An aspartate lies just past the end of a strand in the target, a bacterial multi-ubiquitin domain-containing protein. Its negative charge interrupts a partly hydrophobic stretch, with an isoleucine and a valine before it and a loop bearing threonines, a proline and a methionine after it. The binder is a nanobody directed at this site. All structures and effects on binding here come from computed predictions of the interface, not from measurement.

Target sequence: MEKHSNKQIIDDIIDLEQYAKKGEKPPKGKRYRIRIDKDYYVVDVSEMTGREILVLAGKTPPERFRLDQKLKGGATQKIELSDIVDLTTPGMERFMTLPLDQTEGGV

Starting nanobody, numbered sequentially rather than by an antibody scheme: QLQLVESGGGLVQAGGSLRLSCTASGSAYSMGWFRQGPGKEREFVAVIKVEDDSTYYVDSVKGRFTISRDNAKNTLYLQMNSLKSEDTAVYYCAAKTETQIIYTYWGKGTRVTVSS

Here is the predicted structure of the unmutated complex.
Amino acid sequence: MEKHSNKQIIDDIIDLEQYAKKGEKPPKGKRYRIRIDKDYYVVDVSEMTGREILVLAGKTPPERFRLDQKLKGGATQKIELSDIVDLTTPGMERFMTLPLDQTEGGV
Amino acid sequence: QLQLVESGGGLVQAGGSLRLSCTASGSAYSMGWFRQGPGKEREFVAVIKVEDDSTYYVDSVKGRFTISRDNAKNTLYLQMNSLKSEDTAVYYCAAKTETQIIYTYWGKGTRVTVSS
Repeated sequence: MEKHSNKQIIDDIIDLEQYAKKGEKPPKGKRYRIRIDKDYYVVDVSEMTGREILVLAGKTPPERFRLDQKLKGGATQKIELSDIVDLTTPGMERFMTLPLDQTEGGV
Repeated sequence: QLQLVESGGGLVQAGGSLRLSCTASGSAYSMGWFRQGPGKEREFVAVIKVEDDSTYYVDSVKGRFTISRDNAKNTLYLQMNSLKSEDTAVYYCAAKTETQIIYTYWGKGTRVTVSS
């Protein structure tokens, strides 16, 4: 039932980008809207690995991509595939992905 | 500066049990166990939030491993039961503050070897 319902506007979707721009810690909730590149995704977990975030964004295989989180002040935090991310951390404005060159055969 | 010291690693037979401990020099918002097996990337094993003791486990250890903490001692535990050769790894204690997105405080690790 994706195409309704204004009476069912769910205020339990917590928009991480909006809280990050306000400088506020997001409240605990059941669902979170996250931004990856220019797209938005809704998840029902508060913890995700870097691998899971890349797969959610269709960046497969995840080994071919770099994942960063935008920090305040324009700096970025690299997120490794094996890192686990607490989505309720203050400042979760957006994730960014970058395709990697294949390095396994060129070393 | 938060310091983490692991202990309890060793050699154990498959099907056996081990309990790992990690003593922290101060408070953390979230703590956890990670491991790196031979030829594998480091993976999270289990994490616990100090605020509400909520836990998260990697699927491969669910039902076999239990993360817990003793708040009075600033000590994190990992009870590992029904050990398998695939559990062979260096196990790391890790911690983060509330504002850190990833785990940034790491112990030096304790080796667990599961033999058949």

In the starting design, that aspartate, Asp86, forms salt bridges with binder Lys49 and Lys96. Binder Phe34, Phe44 and Tyr103 gather around target Ile84, while acidic binder residues pair with target Lys25 and Lys28. Each trial makes one swap in the current lead, the best design so far, and is judged against it.

Trial 1 changes Ile102 to Thr in CDR3, the nanobody's third binding loop, and gives a predicted loss. The isoleucine rests against target Gln77 and Asp83. Threonine keeps the Asp83 contact and hydrogen-bonds to Gln77, and binder Val47 now meets target Ile84. These additions apparently do not repay the hydrophobic surface given up.

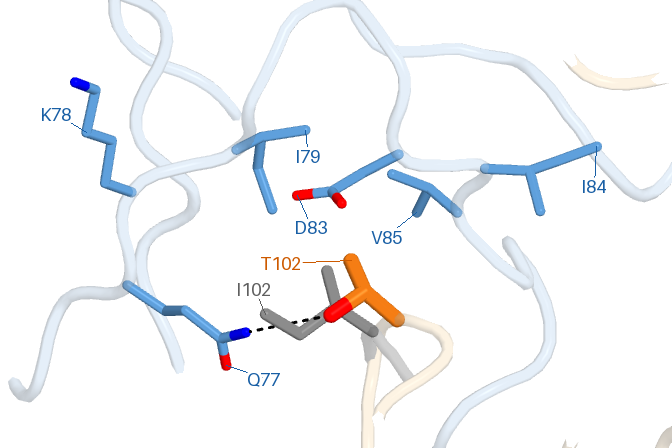
The swap of Ile102 to Thr, with the old side chain in gray, the new one in orange and target residues, including Gln77 and Asp83, in blue. Here and below, any dashes link polar atoms that lie close in one sampled model; the text follows the consensus of the predictions, so the two can differ.

In trial 2, swapping the neighboring Tyr103 to Arg makes a far poorer predicted binder. The tyrosine lies against target Ile84, whereas the arginine variant cannot be placed reliably on the target. A flexible, charged side chain is probably a poor substitute for a ring covering an aliphatic surface.

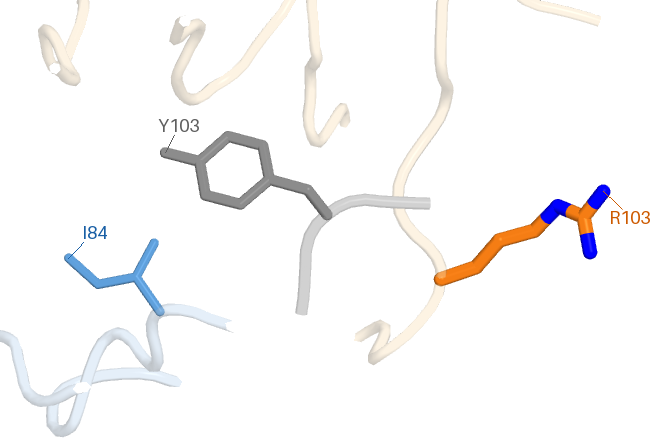
Tyr103 to Arg beside target Ile84, with the variant laid onto the earlier design's pose.

Trial 3, Glu98 to Gln in CDR3, is predicted to be neutral and is not kept. The glutamate forms a salt bridge with target Lys25, while the uncharged amide only grazes Lys25, Thr89 and Pro90. This ion pair seems to contribute little, as is common where water competes for the charges.

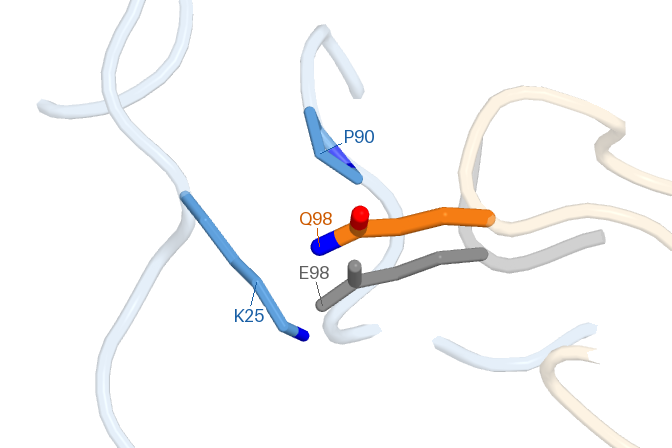
Glu98 to Gln near target Lys25 and Pro90.

Trial 4 turns Tyr29 to Lys in CDR1, and the variant is predicted to bind worse. Tyrosine has only glancing contact with target Lys25 and Asp86, and lysine finds no lasting partner. Such sparse contacts do not explain the loss, though a positive charge near Lys25 may be unwelcome.

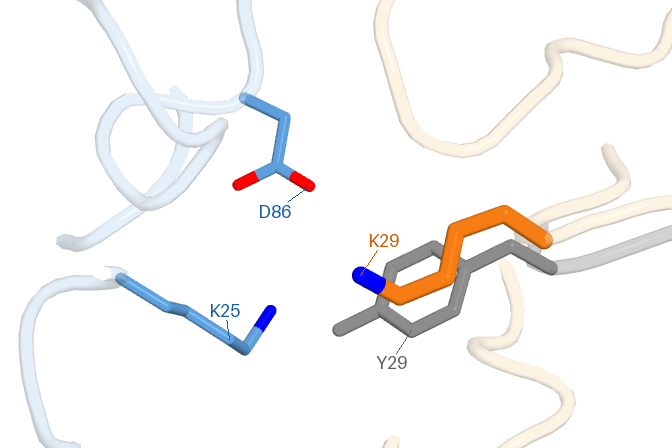
Tyr29 to Lys, shown with target Lys25 and Asp86.

With Ile102 to Ser, trial 5 produces a large predicted loss. The isoleucine's contacts with target Gln77 and Asp83 give way to a complex too uncertain to interpret. Serine removes more hydrocarbon than threonine and fares worse, which suggests that this position needs nonpolar bulk.

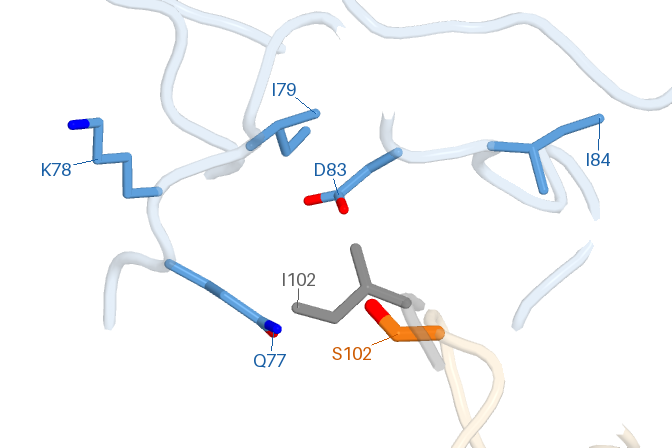
Ile102 to Ser among target Gln77, Ile79, Asp83 and Ile84.

Trial 6 swaps Ile101 to Asn in CDR3 and leaves predicted binding about the same. Isoleucine touches target Gln69, Gln77, Thr89 and Met92. Asparagine stays against Thr89 and Met92, hydrogen-bonds to Gln77 and makes a main-chain hydrogen bond with the backbone of Asp86. Among other shifts, binder Lys49 gains a hydrogen bond to target Ser46, and binder Tyr56 leaves target Glu47. New polar bonds may offset lost packing, and the current lead is unchanged.

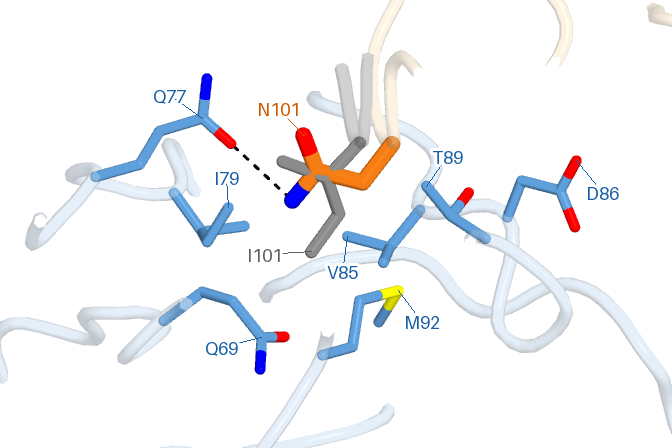
Ile101 to Asn with target Gln69, Gln77, Asp86, Thr89 and Met92.

Glu98 to Ile, in trial 7, is predicted to be neutral and is set aside. The salt bridge to target Lys25 disappears, but isoleucine still leans on that lysine and reaches Pro90, while binder Tyr29 gains a hydrogen bond to Lys25. Since an acid, an amide and a hydrocarbon perform alike, position 98 appears tolerant.

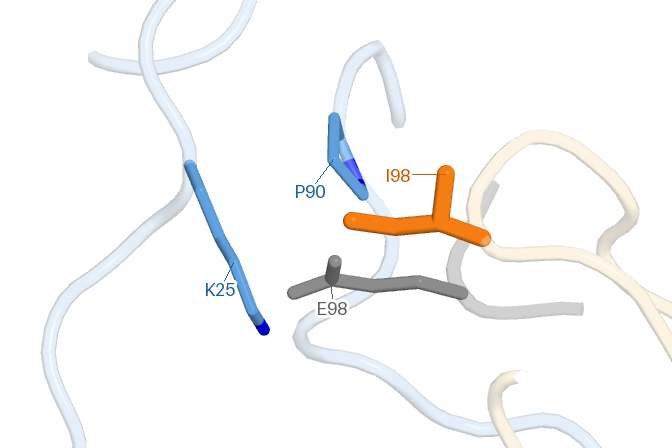
Glu98 to Ile alongside target Lys25 and Pro90.

Trial 8 changes Glu51 to Trp in CDR2, and the result underperforms in silico. Glutamate pairs with target Lys28, whereas the indole makes no persistent contact with the target. Unlike the charge at position 98, this one seems useful, although the bulk of tryptophan could also contribute to the loss.

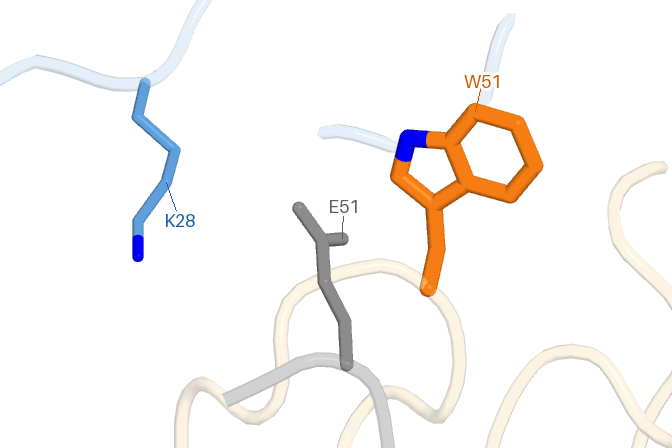
Glu51 to Trp near target Lys28.

In trial 9, Ile101 to Phe brings a predicted gain and becomes the current lead. The ring keeps the contacts with target Gln69, Thr89 and Met92, gives up Gln77, and extends to Leu71 and Gly91. The residue's backbone hydrogen-bonds to that of Asp86, and binder Tyr29 bonds to target Lys25. Each of those hydrogen bonds also appears in a neutral variant, so the likelier source of the gain is a fuller fit of the ring between Leu71 and the loop carrying Met92.

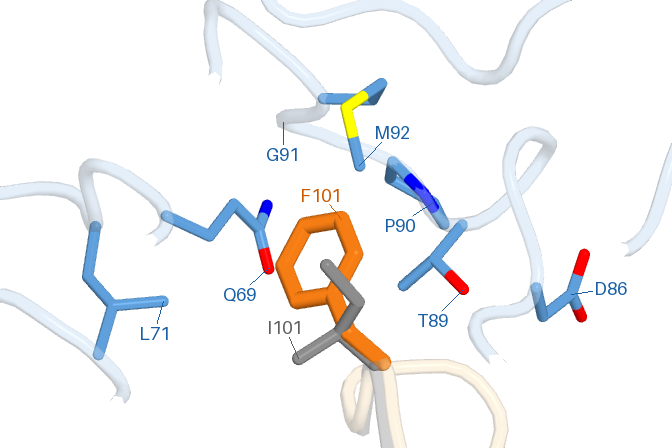
Ile101 to Phe amid target Gln69, Leu71, Thr89, Gly91 and Met92.

Trial 10 swaps Lys49 to Trp in CDR2 and is predicted to be beneficial, so Trp49 joins Phe101 in the current lead. Before the swap, the lysine forms a salt bridge with target Asp86 and a hydrogen bond with Thr88. Tryptophan hydrogen-bonds to both and also lies against Lys28, Ser46 and Thr88. An indole offers a hydrogen-bond donor on a broad, rigid surface, which plausibly satisfies the aspartate while covering more of its surroundings.

The nearby contacts shift too. Binder Tyr29 leaves target Lys25 for Lys28, Thr88 and Pro90, while binder Asp52 loses its salt bridge to target Lys28 and binder Phe44 parts from target Ile84. Some of the benefit may therefore be indirect.

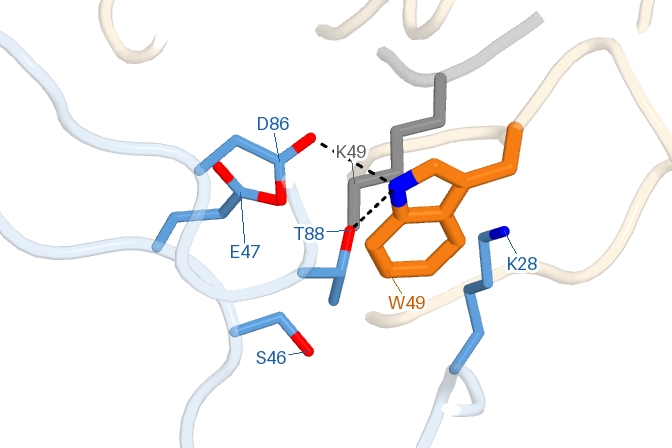
Lys49 to Trp with target Lys28, Ser46, Asp86 and Thr88.

Trial 11, Tyr29 to Gln, is predicted to be strongly deleterious. In the current lead, the tyrosine hydrogen-bonds to target Lys28 and the backbone of Thr88 and rests on Pro90. Glutamine merely brushes Lys25 and Asp86. In addition, binder Ser30 loses its hydrogen bond to target Asp86, and binder Trp49 its contact with target Lys28. The once peripheral tyrosine now seems to support a network that needs its ring and its reach.

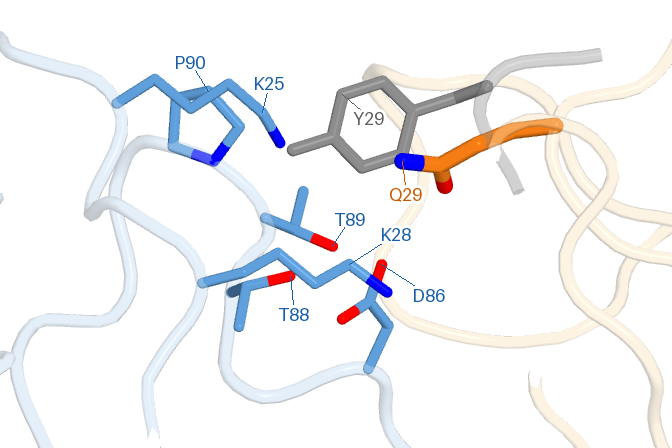
Tyr29 to Gln near target Lys25, Lys28, Asp86, Thr88 and Pro90.

Changing Phe101 to Asp in trial 12 yields a far poorer predicted binder. Phenylalanine spans the patch from target Leu71 to Met92, but no dependable arrangement emerges for aspartate. Polarity alone is an unlikely cause, since the similarly sized asparagine matches isoleucine in trial 6. The more probable cost is burying a negative charge beside hydrophobic residues and close to target Asp86.

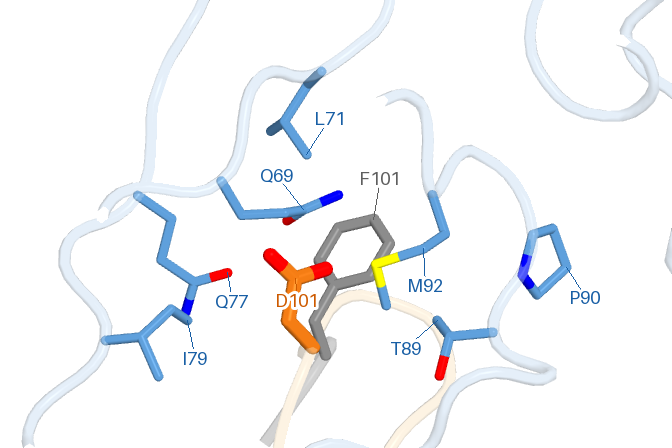
Phe101 to Asp near target Gln69, Leu71, Thr89 and Met92, with the variant laid onto the earlier design's pose.

Trial 13 takes Tyr103 to His, and the variant is predicted to bind much worse. Here the tyrosine contacts target Glu47, Ile84 and Asp86, hydrogen-bonds to Glu47 and pairs its backbone with that of Ile84. With histidine, the binding mode is uncertain. Aromatic character alone appears insufficient, perhaps because the smaller, more polar ring cannot both cover Ile84 and reach Glu47.

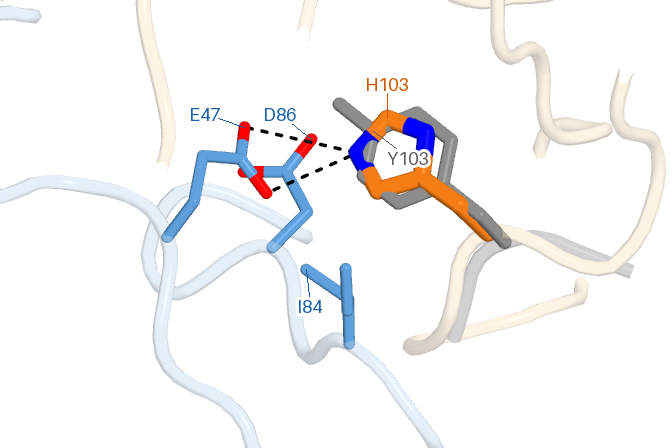
Tyr103 to His beside target Glu47, Ile84 and Asp86.

In trial 14, Ile102 to Leu underperforms in silico. Isoleucine lies along target Asp83, Ile84 and Val85. Leucine keeps Asp83 and Val85 but exchanges Ile84 for Gln77 and Ile79, and binder Glu51 loses its salt bridge to target Lys28. Because these side chains are isomers, the result points to shape: branching next to the backbone may suit the extended chain that runs beside the target strand.

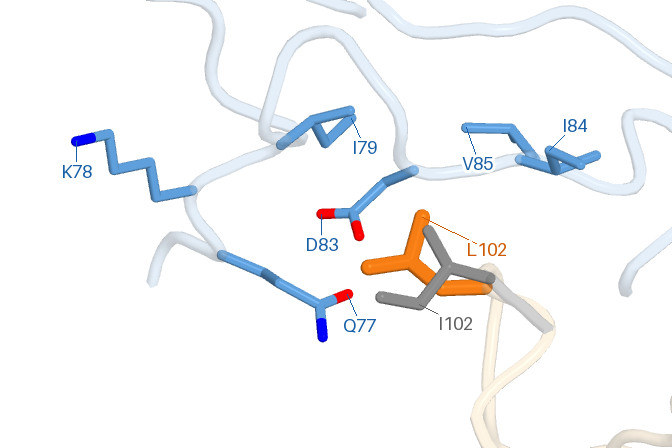
Ile102 to Leu with target Gln77, Ile79, Asp83, Ile84 and Val85.

Trial 15 swaps Ile102 to Asn, at a large predicted loss. The packing along target Asp83, Ile84 and Val85 vanishes, asparagine holds no stable contact, and the nanobody sits differently on the target. Together with threonine and serine, this suggests that a polar group cannot stand in for hydrocarbon here.

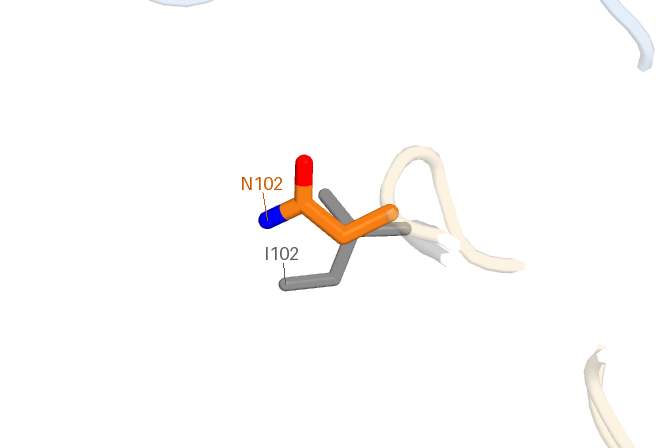
Ile102 to Asn, with the old binder laid onto the new pose and no target residue close enough to be drawn.

Trp49 to Leu, in trial 16, is predicted to be highly deleterious. Tryptophan touches target Lys28 and Ser46 and hydrogen-bonds to Asp86 and Thr88, whereas the leucine variant has no trustworthy placement. Lysine and tryptophan can each donate a hydrogen bond and leucine cannot, so the position probably needs a polar partner for Asp86 and Thr88 as well as bulk.

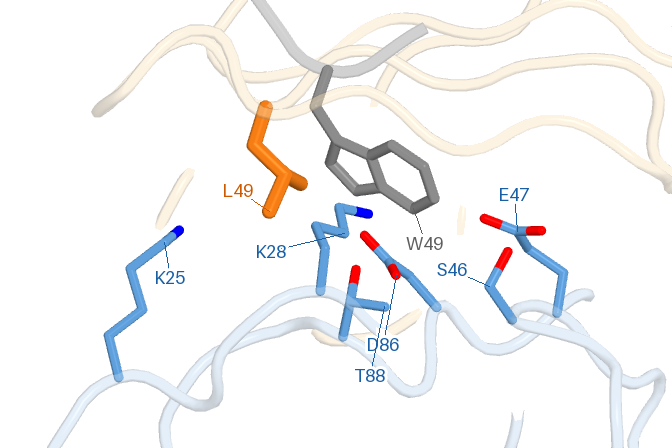
Trp49 to Leu near target Lys28, Ser46, Asp86 and Thr88.

The best design overall is the one from trial 10, which carries Ile101 to Phe and Lys49 to Trp. It is a far better predicted binder than the starting nanobody, although confidence in its modelled interface is only moderate.

Final sequence: QLQLVESGGGLVQAGGSLRLSCTASGSAYSMGWFRQGPGKEREFVAVIWVEDDSTYYVDSVKGRFTISRDNAKNTLYLQMNSLKSEDTAVYYCAAKTETQFIYTYWGKGTRVTVSS

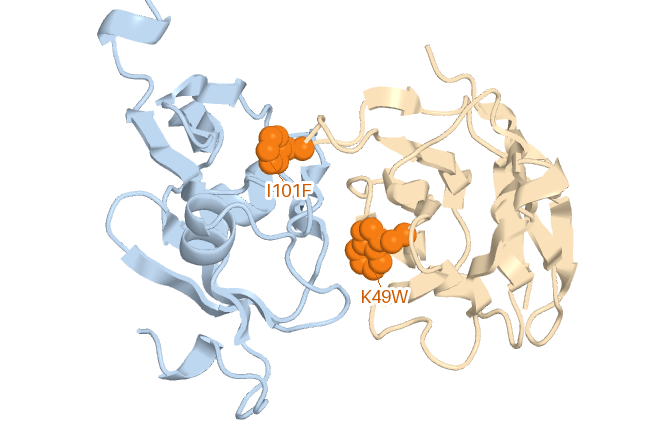
The whole final complex, with the target in pale blue, the binder in pale orange and the changed side chains, Trp49 and Phe101, as orange spheres.

The predictions favor a binder that surrounds target Asp86 with polar partners and covers the adjoining surface with large rings. At binder position 49 they favor tryptophan, which combines packing with hydrogen bonds to Asp86 and Thr88, supported by Tyr29 against target Lys28, Thr88 and Pro90. Binder Ser30 and Lys96 also engage Asp86, though no trial tests them.

In CDR3, the predictions favor a run of residues whose backbone pairs with the target at Ile84 and Asp86. Position 101 does best with a nonpolar ring reaching target Leu71 and Met92, position 102 with the beta-branched hydrocarbon of isoleucine along Val85, and position 103 with a tyrosine linking Ile84 to Glu47. Among the binder's acids, Glu51 facing target Lys28 appears worth keeping, whereas position 98 accepts varied chemistry, at least in the starting design. The swaps to avoid put a negative charge at 101, a polar or differently branched side chain at 102, a plain aliphatic group at 49, or a smaller ring or flexible polar chain in place of Tyr29 or Tyr103.